Client: My target is phosphoheptose isomerase from Myxococcia, and the site is a patch where helices, loops and a strand meet.

The target sequence is: MTDFERFTAKYYDDLIDTIRRLDRRALRPVLDVLMTVAERGSTLWIAGNGGSAALADHTACEISKGTHANSEPPIHAVSLTANGPMMTALANDVAYDQVFSRQLEFYLDEGDALLFVSTSGNSPNVLEACRYARKCKAPTIAFVGYQGGELAHLADHVVHAEVDNCGIAEDVLQSVMHVLTQYIEAKRKGGLG

My starting binder is a nanobody, numbered sequentially along the chain and not by an antibody scheme: QVQLVESGGGLVQAGGSLRLSCAASGITGEVKTLGWYRQAPGKERELVAGILGSTGSTYYADSVKGRFTISRDNAKNTVYLQMNSLKPEDTAVYYCAAVLVESPNDYYWGQGTQVTVSS

Folding the sequences together gives this model.
């Protein structure tokens, strides 16, 4: 076995183990927040950094488009990383630590909820936004990896992919988004017993 | 009723150690988090160390990492904070907190215990 083959075997073994250890009970409160947002016609705001920003953007797409059914209320999901000019203006003129919390000052409305994706759980801009959302009494969800960081203690609901690998954490957390969107779609189409 | 009672605070010289205890009673649901917070005069209360109920994973603020250790004794329903290599900057009232899964916005706080670190 080459070092590459050993590396890939280890990586996928760790991924499978992380999926098996995931506390699936944590998904119910997240589902409930999504359905409440839909019922109210309010918005789910999503934020993250780096690969977690890509996950935030994808999650916004999957929650809005992937759960759509003509006879059901849409789930409005919007990523705070999707507006590049807003990101750069706030980073340049205010502070990078405030790029998400400042957008919430502009956009957050009664009945809205937050989803934060942060594998470390310690990114200052995510923590600042979570603190702001909590002051506004908006429900907060954290998707975290590693040891969960401060975010796991701050947010209302936590999905924890407990693994010391950023890529594996993101893969597992993205799979949670797919599980939720596929369940909602199937439920809306009458495809569940 | 959920009740948290802290003990173990006091006056200690810099470089010394203290062990804080938090006896919990009346918990009727699944615990989301257990944590130690502190509040120095003129400052906001901050999370110092925490344990996630679901995974047992621990969190430590950067200012205490490597010096403080949080632990939980489920048999005694008690949470501990071992504080080593104490500095004057650690002077604060220390609070134990619990948050339940079913009510994540409802923090249950202890009365607080004073820790004073003299130089």
């Amino acid at each position: 076995m080459t070092d590459f083959e050993r590396f890939t075997a280890k990586y996928y073994d760790d991924l499978i183990d992380t999926i098996r250890r995931l506390d699936r009970r944590a998904l119910r409160p997240v589902l409930d927040v999504l359905m409440t947002v839909a019922e109210r016609g309010s918005t789910l705001w999503i934020a993250g950094n780096g690969g977690s920003a890509a996950l935030a953007d994808h999650t916004a797409c999957e929650i809005s488009k992937g759960t759509h059914a003509n006879s059901e209320p849409p789930i409005h999901a919007v990523s705070l990383t999707a507006n590049g000019p807003m990101m750069t203006a706030l980073a340049n003129d205010v502070a990078y630590d405030q790029v998400f919390s400042r957008q919430l000052e502009f956009y957050l409305d009664e009945g809205d909820a937050l989803l934060f994706v942060s594998t470390s759980g310690n990114s200052p801009n995510v923590l600042e936004a979570c603190r702001y959302a909590r002051k506004c009494k908006a429900p907060t969800i954290a998707f975290v990896g590693y040891q969960g960081g401060e975010l796991a203690h701050l947010a209302d609901h936590v999905v924890h992919a407990e693994v010391d690998n950023c890529g594996i954490a993101e893969d597992v957390l993205q799979s949670v988004m797919h599980v939720l969107t596929q369940y909602i779609e199937a439920k809306r189409k009458g495809g569940l017993g | 009723q959920v009740q948290l009672v802290e003990s173990g605070g006091g006056l200690v010289q810099a470089g010394g150690s203290l062990r804080l205890s938090c006896a919990a009673s009346g918990i009727t649901g699944e615990v989301k988090t257990l944590g130690w917070y502190r509040q120095a005069p003129g400052k906001e209360r901050e999370l110092v160390a925490g344990i996630l109920g679901s995974t047992g994973s621990t969190y430590y603020a950067d200012s205490v990492k490597g010096r403080f250790t949080i632990s939980r004794d489920n048999a005694k329903n008690t949470v501990y904070l071992q504080m080593n290599s104490l500095k004057p900057e650690d002077t604060a009232v220390y609070y134990c907190a619990a948050v339940l899964v079913e009510s994540p916005n409802d923090y249950y706080w202890g009365q607080g215990t004073q820790v004073t670190v003299s130089s």

How does it sit on the site?

Consultant: All the structures and outcomes here are computed, and none is measured. The binder's Thr33, Leu47, Leu52 and Tyr59 gather around target His153. Binder Lys32 hydrogen-bonds to the neighbouring target backbone and, like binder Pro104, rests against target Asp156. In CDR2, Thr55 and Ser57 reach target Gln147, His160 and Glu162. In CDR1, Glu30 forms a salt bridge with target Arg25 but also lies near the like-charged target Asp23. This design is our first baseline.

Client: What happens with threonine in place of Gly50, in CDR2?

Consultant: Predicted affinity is much lower. The glycine only grazes target His153, whereas threonine presses against it and forms a hydrogen bond. Binder Ser57 also gains a bond to the backbone of target Gln147. However, binder Thr33 and Leu47 lose their packing against the histidine, and binder Thr55 loses its bond to target His160. A side chain here probably takes up room the histidine needs.

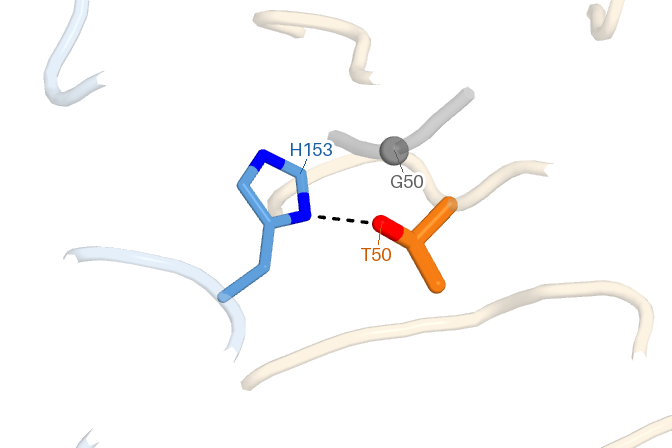
Threonine in place of binder Gly50 beside target His153, with the old residue in gray, the new in orange and the target in blue. Dashes in these pictures mark polar contacts in a single prediction; the text follows the consensus of the predictions, so the two can differ.

Client: How about asparagine in place of Pro104 and tyrosine in place of Asn105, both in CDR3?

Consultant: The pair is predicted to be strongly deleterious. In the baseline, the proline leans on target Asp156, while binder Asn105 brushes target Arg134 and Asp156. The candidate cannot be placed reliably on the target, so there are no new contacts to read. Losing the rigid proline may loosen the loop, or the tyrosine may fit poorly, but the effects cannot be separated.

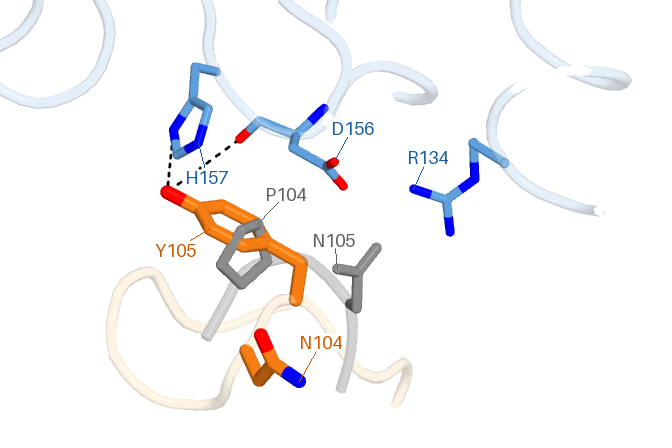
Asparagine in place of binder Pro104 and tyrosine in place of binder Asn105, with target Arg134, Asp156 and His157.

Client: And tryptophan in place of Leu52, in CDR2?

Consultant: That gives far lower predicted affinity. Leucine supplies a compact nonpolar surface against target Ala152 and His153. With tryptophan, no dependable binding arrangement emerges. My inference is that the double ring is too large for the space leucine fills.

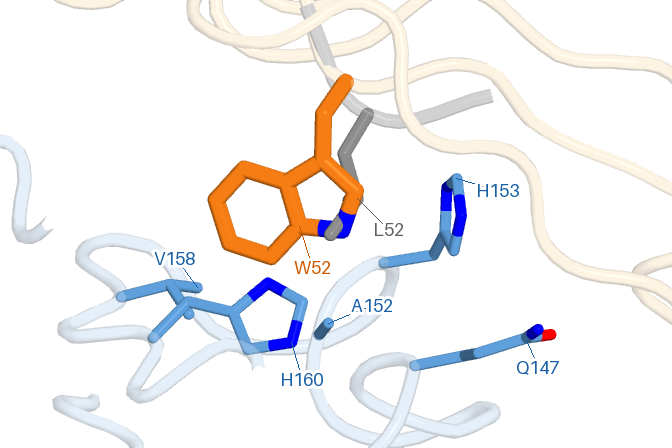
Tryptophan in place of binder Leu52, with target Ala152, His153 and nearby residues.

Client: What about threonine in place of Ser57 in CDR2, with isoleucine in place of Tyr107 in CDR3?

Consultant: Predicted affinity is again much lower. The serine hydrogen-bonds to target Gln147 and Glu162. Threonine bonds to the glutamine's backbone and lies against target His160 and Glu162, while binder Thr55 loses its bond to that histidine. The tyrosine skims target Arg134, His153 and Leu154, but isoleucine reaches only the arginine. Binder Glu30 is no longer close to target Asp23, yet that relief apparently does not compensate. Either edit could be responsible.

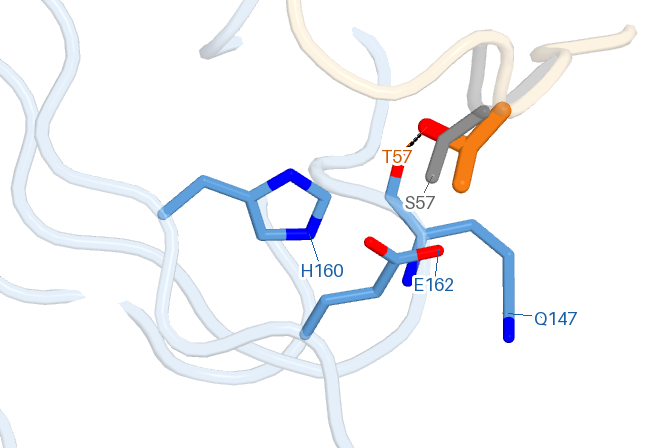
Threonine in place of binder Ser57, with target Gln147, His160 and Glu162.

Client: What does arginine in place of Asn105 do, in CDR3?

Consultant: It is predicted to be beneficial. Asparagine hardly reaches target Arg134 and Asp156. The longer arginine forms a salt bridge with target Asp156, lies along that residue and target Pro139, and hydrogen-bonds to the backbone of target Lys137. Its reach and positive charge seem well matched to an acidic side chain with backbone oxygen nearby. This candidate becomes the baseline.

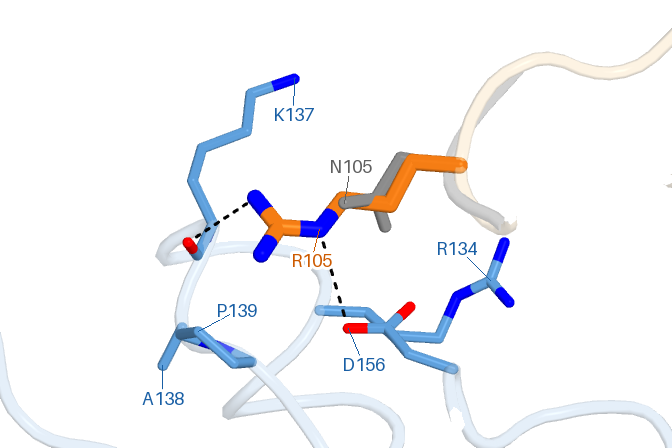
Arginine in place of binder Asn105, with target Arg134, Lys137, Ala138, Pro139 and Asp156.

Client: How does alanine in place of binder Ser57 compare?

Consultant: The edit is predicted to be neutral. Alanine still nestles against target Gln147 but gives up the hydrogen bonds to that residue and target Glu162. Those bonds seem to bring little net benefit, perhaps because water can satisfy the same groups. The baseline keeps serine.

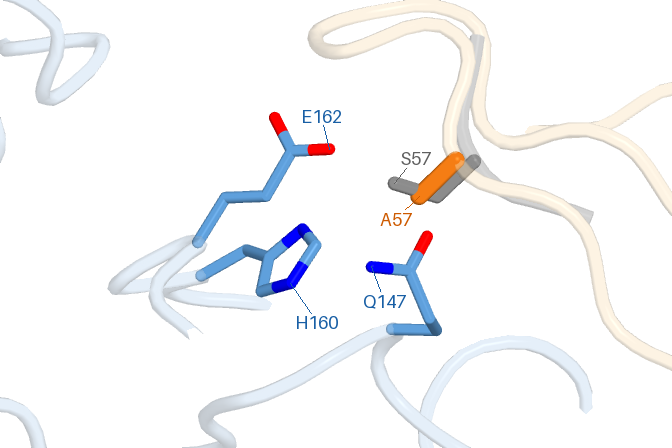
Alanine in place of binder Ser57, with target Gln147, His160 and Glu162.

Client: And glutamine in place of Tyr59, in CDR2?

Consultant: Predicted affinity is far lower. Both side chains lie against target Gly149, Glu150 and His153, so the contact partners alone do not explain it. A broad, rigid aromatic ring may cover that surface better than a flexible polar chain can.

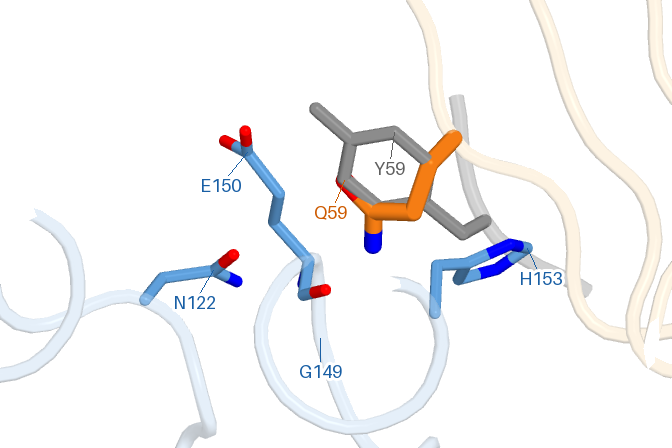
Glutamine in place of binder Tyr59, with target Asn122, Gly149, Glu150 and His153.

Client: Suppose the binder has glycine in place of Thr33, in CDR1, and leucine in place of Ser57?

Consultant: Together they are predicted to be highly deleterious. Glycine gives up threonine's packing against target His153. Leucine touches target Glu162 but cannot make serine's side-chain hydrogen bonds, and it leaves target Gln147. Binder Glu30 parts from both target Asp23 and its salt-bridge partner, target Arg25, and binder Thr55 loses its bond to target His160. Binder Tyr107 does gain contact with target Arg134. Since alanine is tolerated at position 57, I suspect leucine's bulk or the gap at position 33 more than the missing serine hydroxyl.

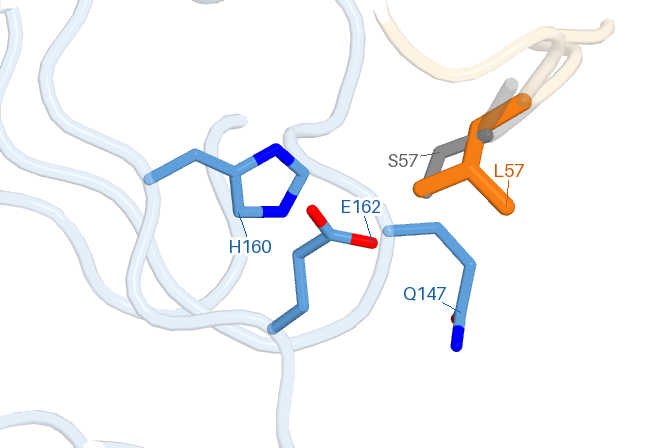
Leucine in place of binder Ser57, with target Gln147, His160 and Glu162.

Client: What comes of tyrosine in place of Leu52 with proline in place of Tyr59, both in CDR2?

Consultant: This candidate has much lower predicted affinity. Both original residues sit against target His153, and without them the binder's position is too uncertain to describe contacts. Tyrosine may crowd position 52, as tryptophan seems to, while proline removes an aromatic ring and may distort the backbone. Neither can be singled out.

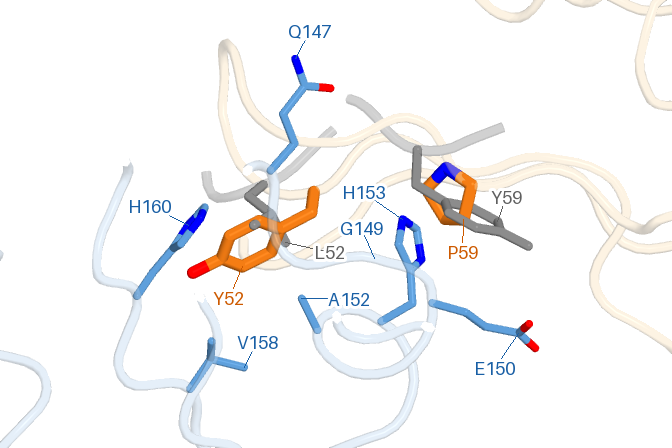
Tyrosine in place of binder Leu52 and proline in place of binder Tyr59, with target Gly149, Glu150, Ala152, His153 and their neighbours.

Client: How about aspartate in place of Glu30 in CDR1, plus phenylalanine in place of Arg105 in CDR3?

Consultant: The combination is predicted to be strongly deleterious. Aspartate keeps the salt bridge with target Arg25 and avoids the close approach to target Asp23. Phenylalanine rests on target Lys137 and Asp156, but it offers neither arginine's salt bridge nor its hydrogen bond, and contact with target Pro139 goes. Losing arginine looks the likelier cause, though no candidate isolates either edit.

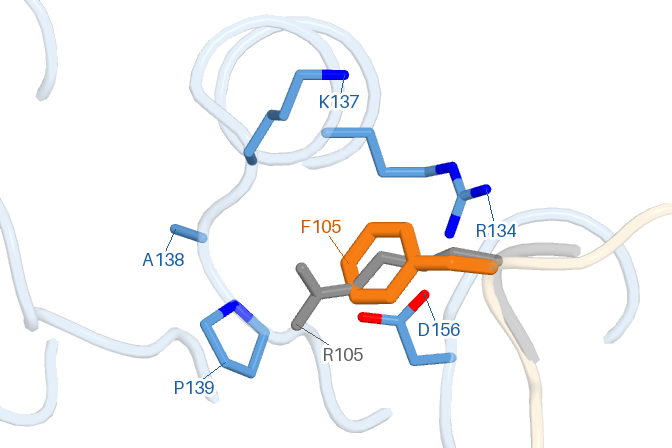
Phenylalanine in place of binder Arg105, with target Arg134, Lys137, Ala138, Pro139 and Asp156.

Client: And serine in place of Thr33 in CDR1, with leucine in place of Thr58 in CDR2?

Consultant: Predicted affinity is higher. Where threonine simply leans on target His153, serine hydrogen-bonds to it. Binder Lys32 gains a bond to that histidine's backbone, and binder Tyr107 settles against target Arg134. Position 58 makes only glancing contact with target Gln147 before and after. The smaller serine may let the histidine seat better, but leucine could contribute through the binder's own structure, so the credit belongs to the pair. Both join Arg105 in the baseline.

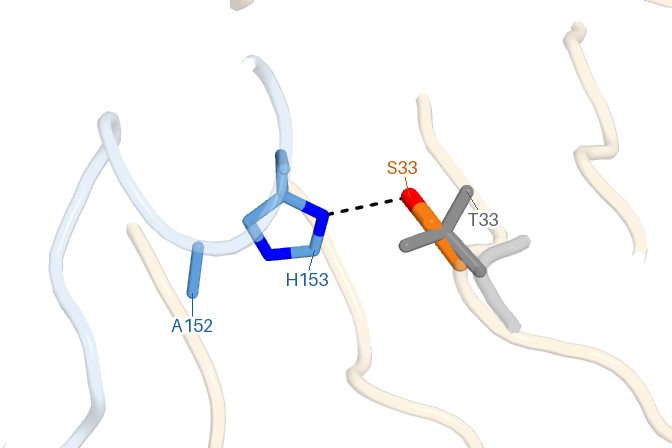
Serine in place of binder Thr33, with target Ala152 and His153.

Client: On this baseline, what does alanine in place of binder Ser57 do?

Consultant: Predicted affinity is about the same. Alanine stays against target Gln147 and drops the hydrogen bond to target Glu162, while binder Pro104 loses contact with target His157. The hydroxyl again appears dispensable, but removing it brings no advantage, so serine stays.

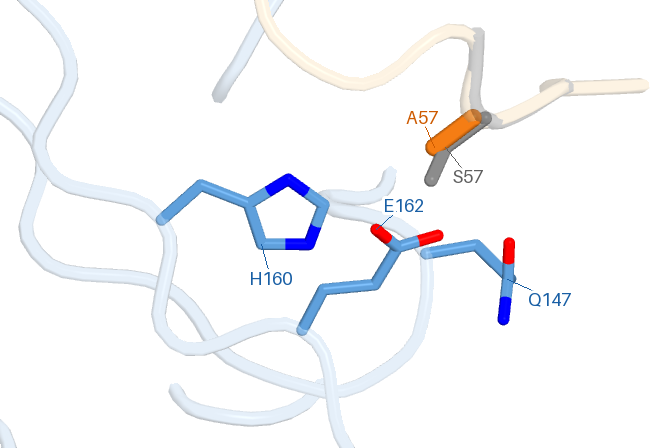
Alanine in place of binder Ser57, shown among target Gln147, His160 and Glu162.

Client: What about isoleucine in place of Val31, in CDR1?

Consultant: That is predicted to be neutral. Neither side chain makes lasting contact with the target, which probably explains the tolerance. The hydrogen bond from binder Tyr59 to target Glu150 disappears, as does the contact of binder Pro104 with target His157, with little apparent cost. Valine is retained.

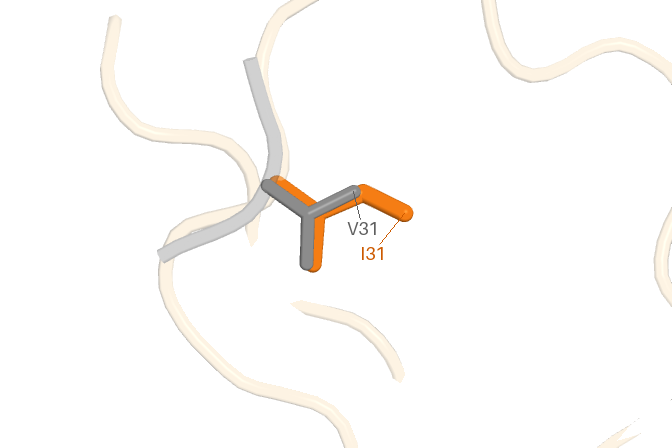
Isoleucine in place of binder Val31, with no target residue near enough to be drawn.

Client: How does the binder fare with glycine in place of Leu34 in CDR1 and isoleucine in place of Leu52 in CDR2?

Consultant: Its predicted affinity is lower. Position 34 still only grazes target His153, and isoleucine meets target Ala152 and His153 as leucine does. The changes lie elsewhere: binder Ser33 trades its hydrogen bond to that histidine for plain packing, binder Thr55 loses its bond to target His160, and binder Tyr107 comes away from target Arg134. Glycine may weaken the support beneath the loops, or isoleucine's different branching may shift the fit. The baseline stands.

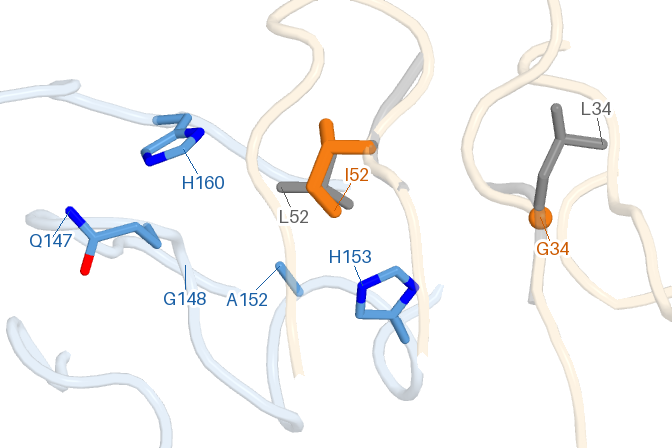
Glycine in place of binder Leu34 and isoleucine in place of binder Leu52, with target Gln147, Gly148, Ala152, His153 and His160.

Client: And proline in place of Gly50 in CDR2, with threonine in place of Tyr107 in CDR3?

Consultant: These edits are predicted to be highly deleterious. Proline presses on target His153, which glycine scarcely meets, and binder Leu47 and Tyr59 lose their contact with it. That resembles the apparent crowding by threonine at position 50. Meanwhile, tyrosine's packing against target Arg134 and its bond to the backbone of target His153 vanish, with the short threonine making no stable contact. Both edits may contribute, and neither is kept.

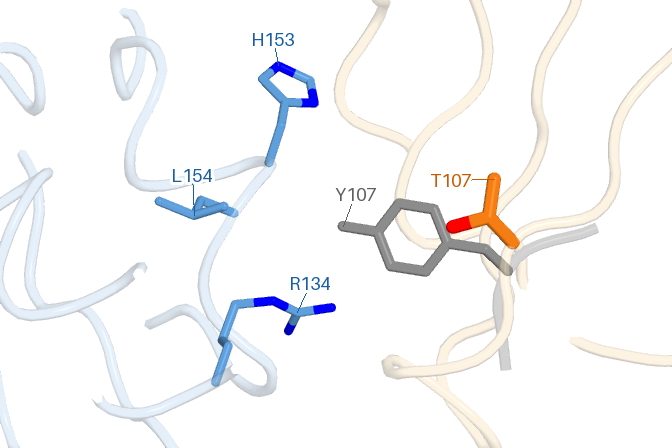
Threonine in place of binder Tyr107, with target Arg134, His153 and Leu154.

Client: Which design comes out best overall?

Consultant: The binder with serine in place of Thr33, leucine in place of Thr58 and arginine in place of Asn105. Its predicted affinity is far higher than that of the starting design, and its interface is modelled with confidence.

Its sequence is: QVQLVESGGGLVQAGGSLRLSCAASGITGEVKSLGWYRQAPGKERELVAGILGSTGSLYYADSVKGRFTISRDNAKNTVYLQMNSLKPEDTAVYYCAAVLVESPRDYYWGQGTQVTVSS

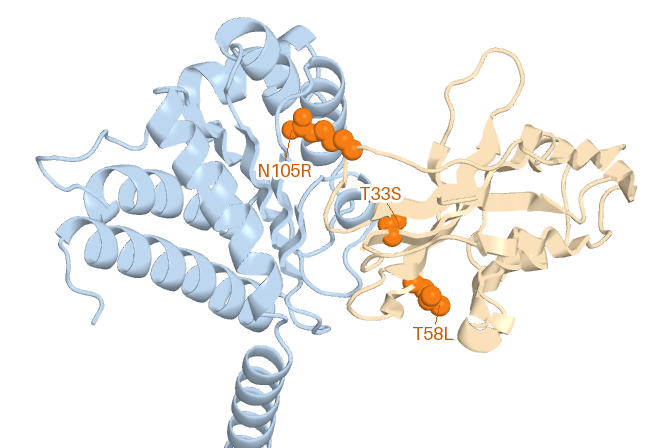
The whole final complex, with the target in pale blue, the binder in pale orange and the side chains that differ from the start as orange spheres.

Client: So what does this target want from a binder?

Consultant: The predictions favor a close but uncrowded fit around target His153. On the binder, that means glycine at 50 to leave room, leucines at 47 and 52, tyrosine's ring at 59, and a small hydrogen-bonding serine at 33, supported here only together with leucine at 58. They also favor a long, positive arginine at 105 facing target Asp156. Binder Lys32 and Tyr107 bond to the target backbone, and binder Thr55 to target His160, though no candidate isolates their worth. Position 57 accepts serine or alanine, and position 31 valine or isoleucine.

The predictions argue against added bulk at 50, tryptophan at 52 and glutamine at 59. Less firmly, because those edits come in pairs, they discourage larger residues at 57, aromatics at 105, glycine at 33 or 34, and replacing Pro104 or Tyr107. Above all, they disfavor a new contact with target His153 that displaces the binder residues already around it.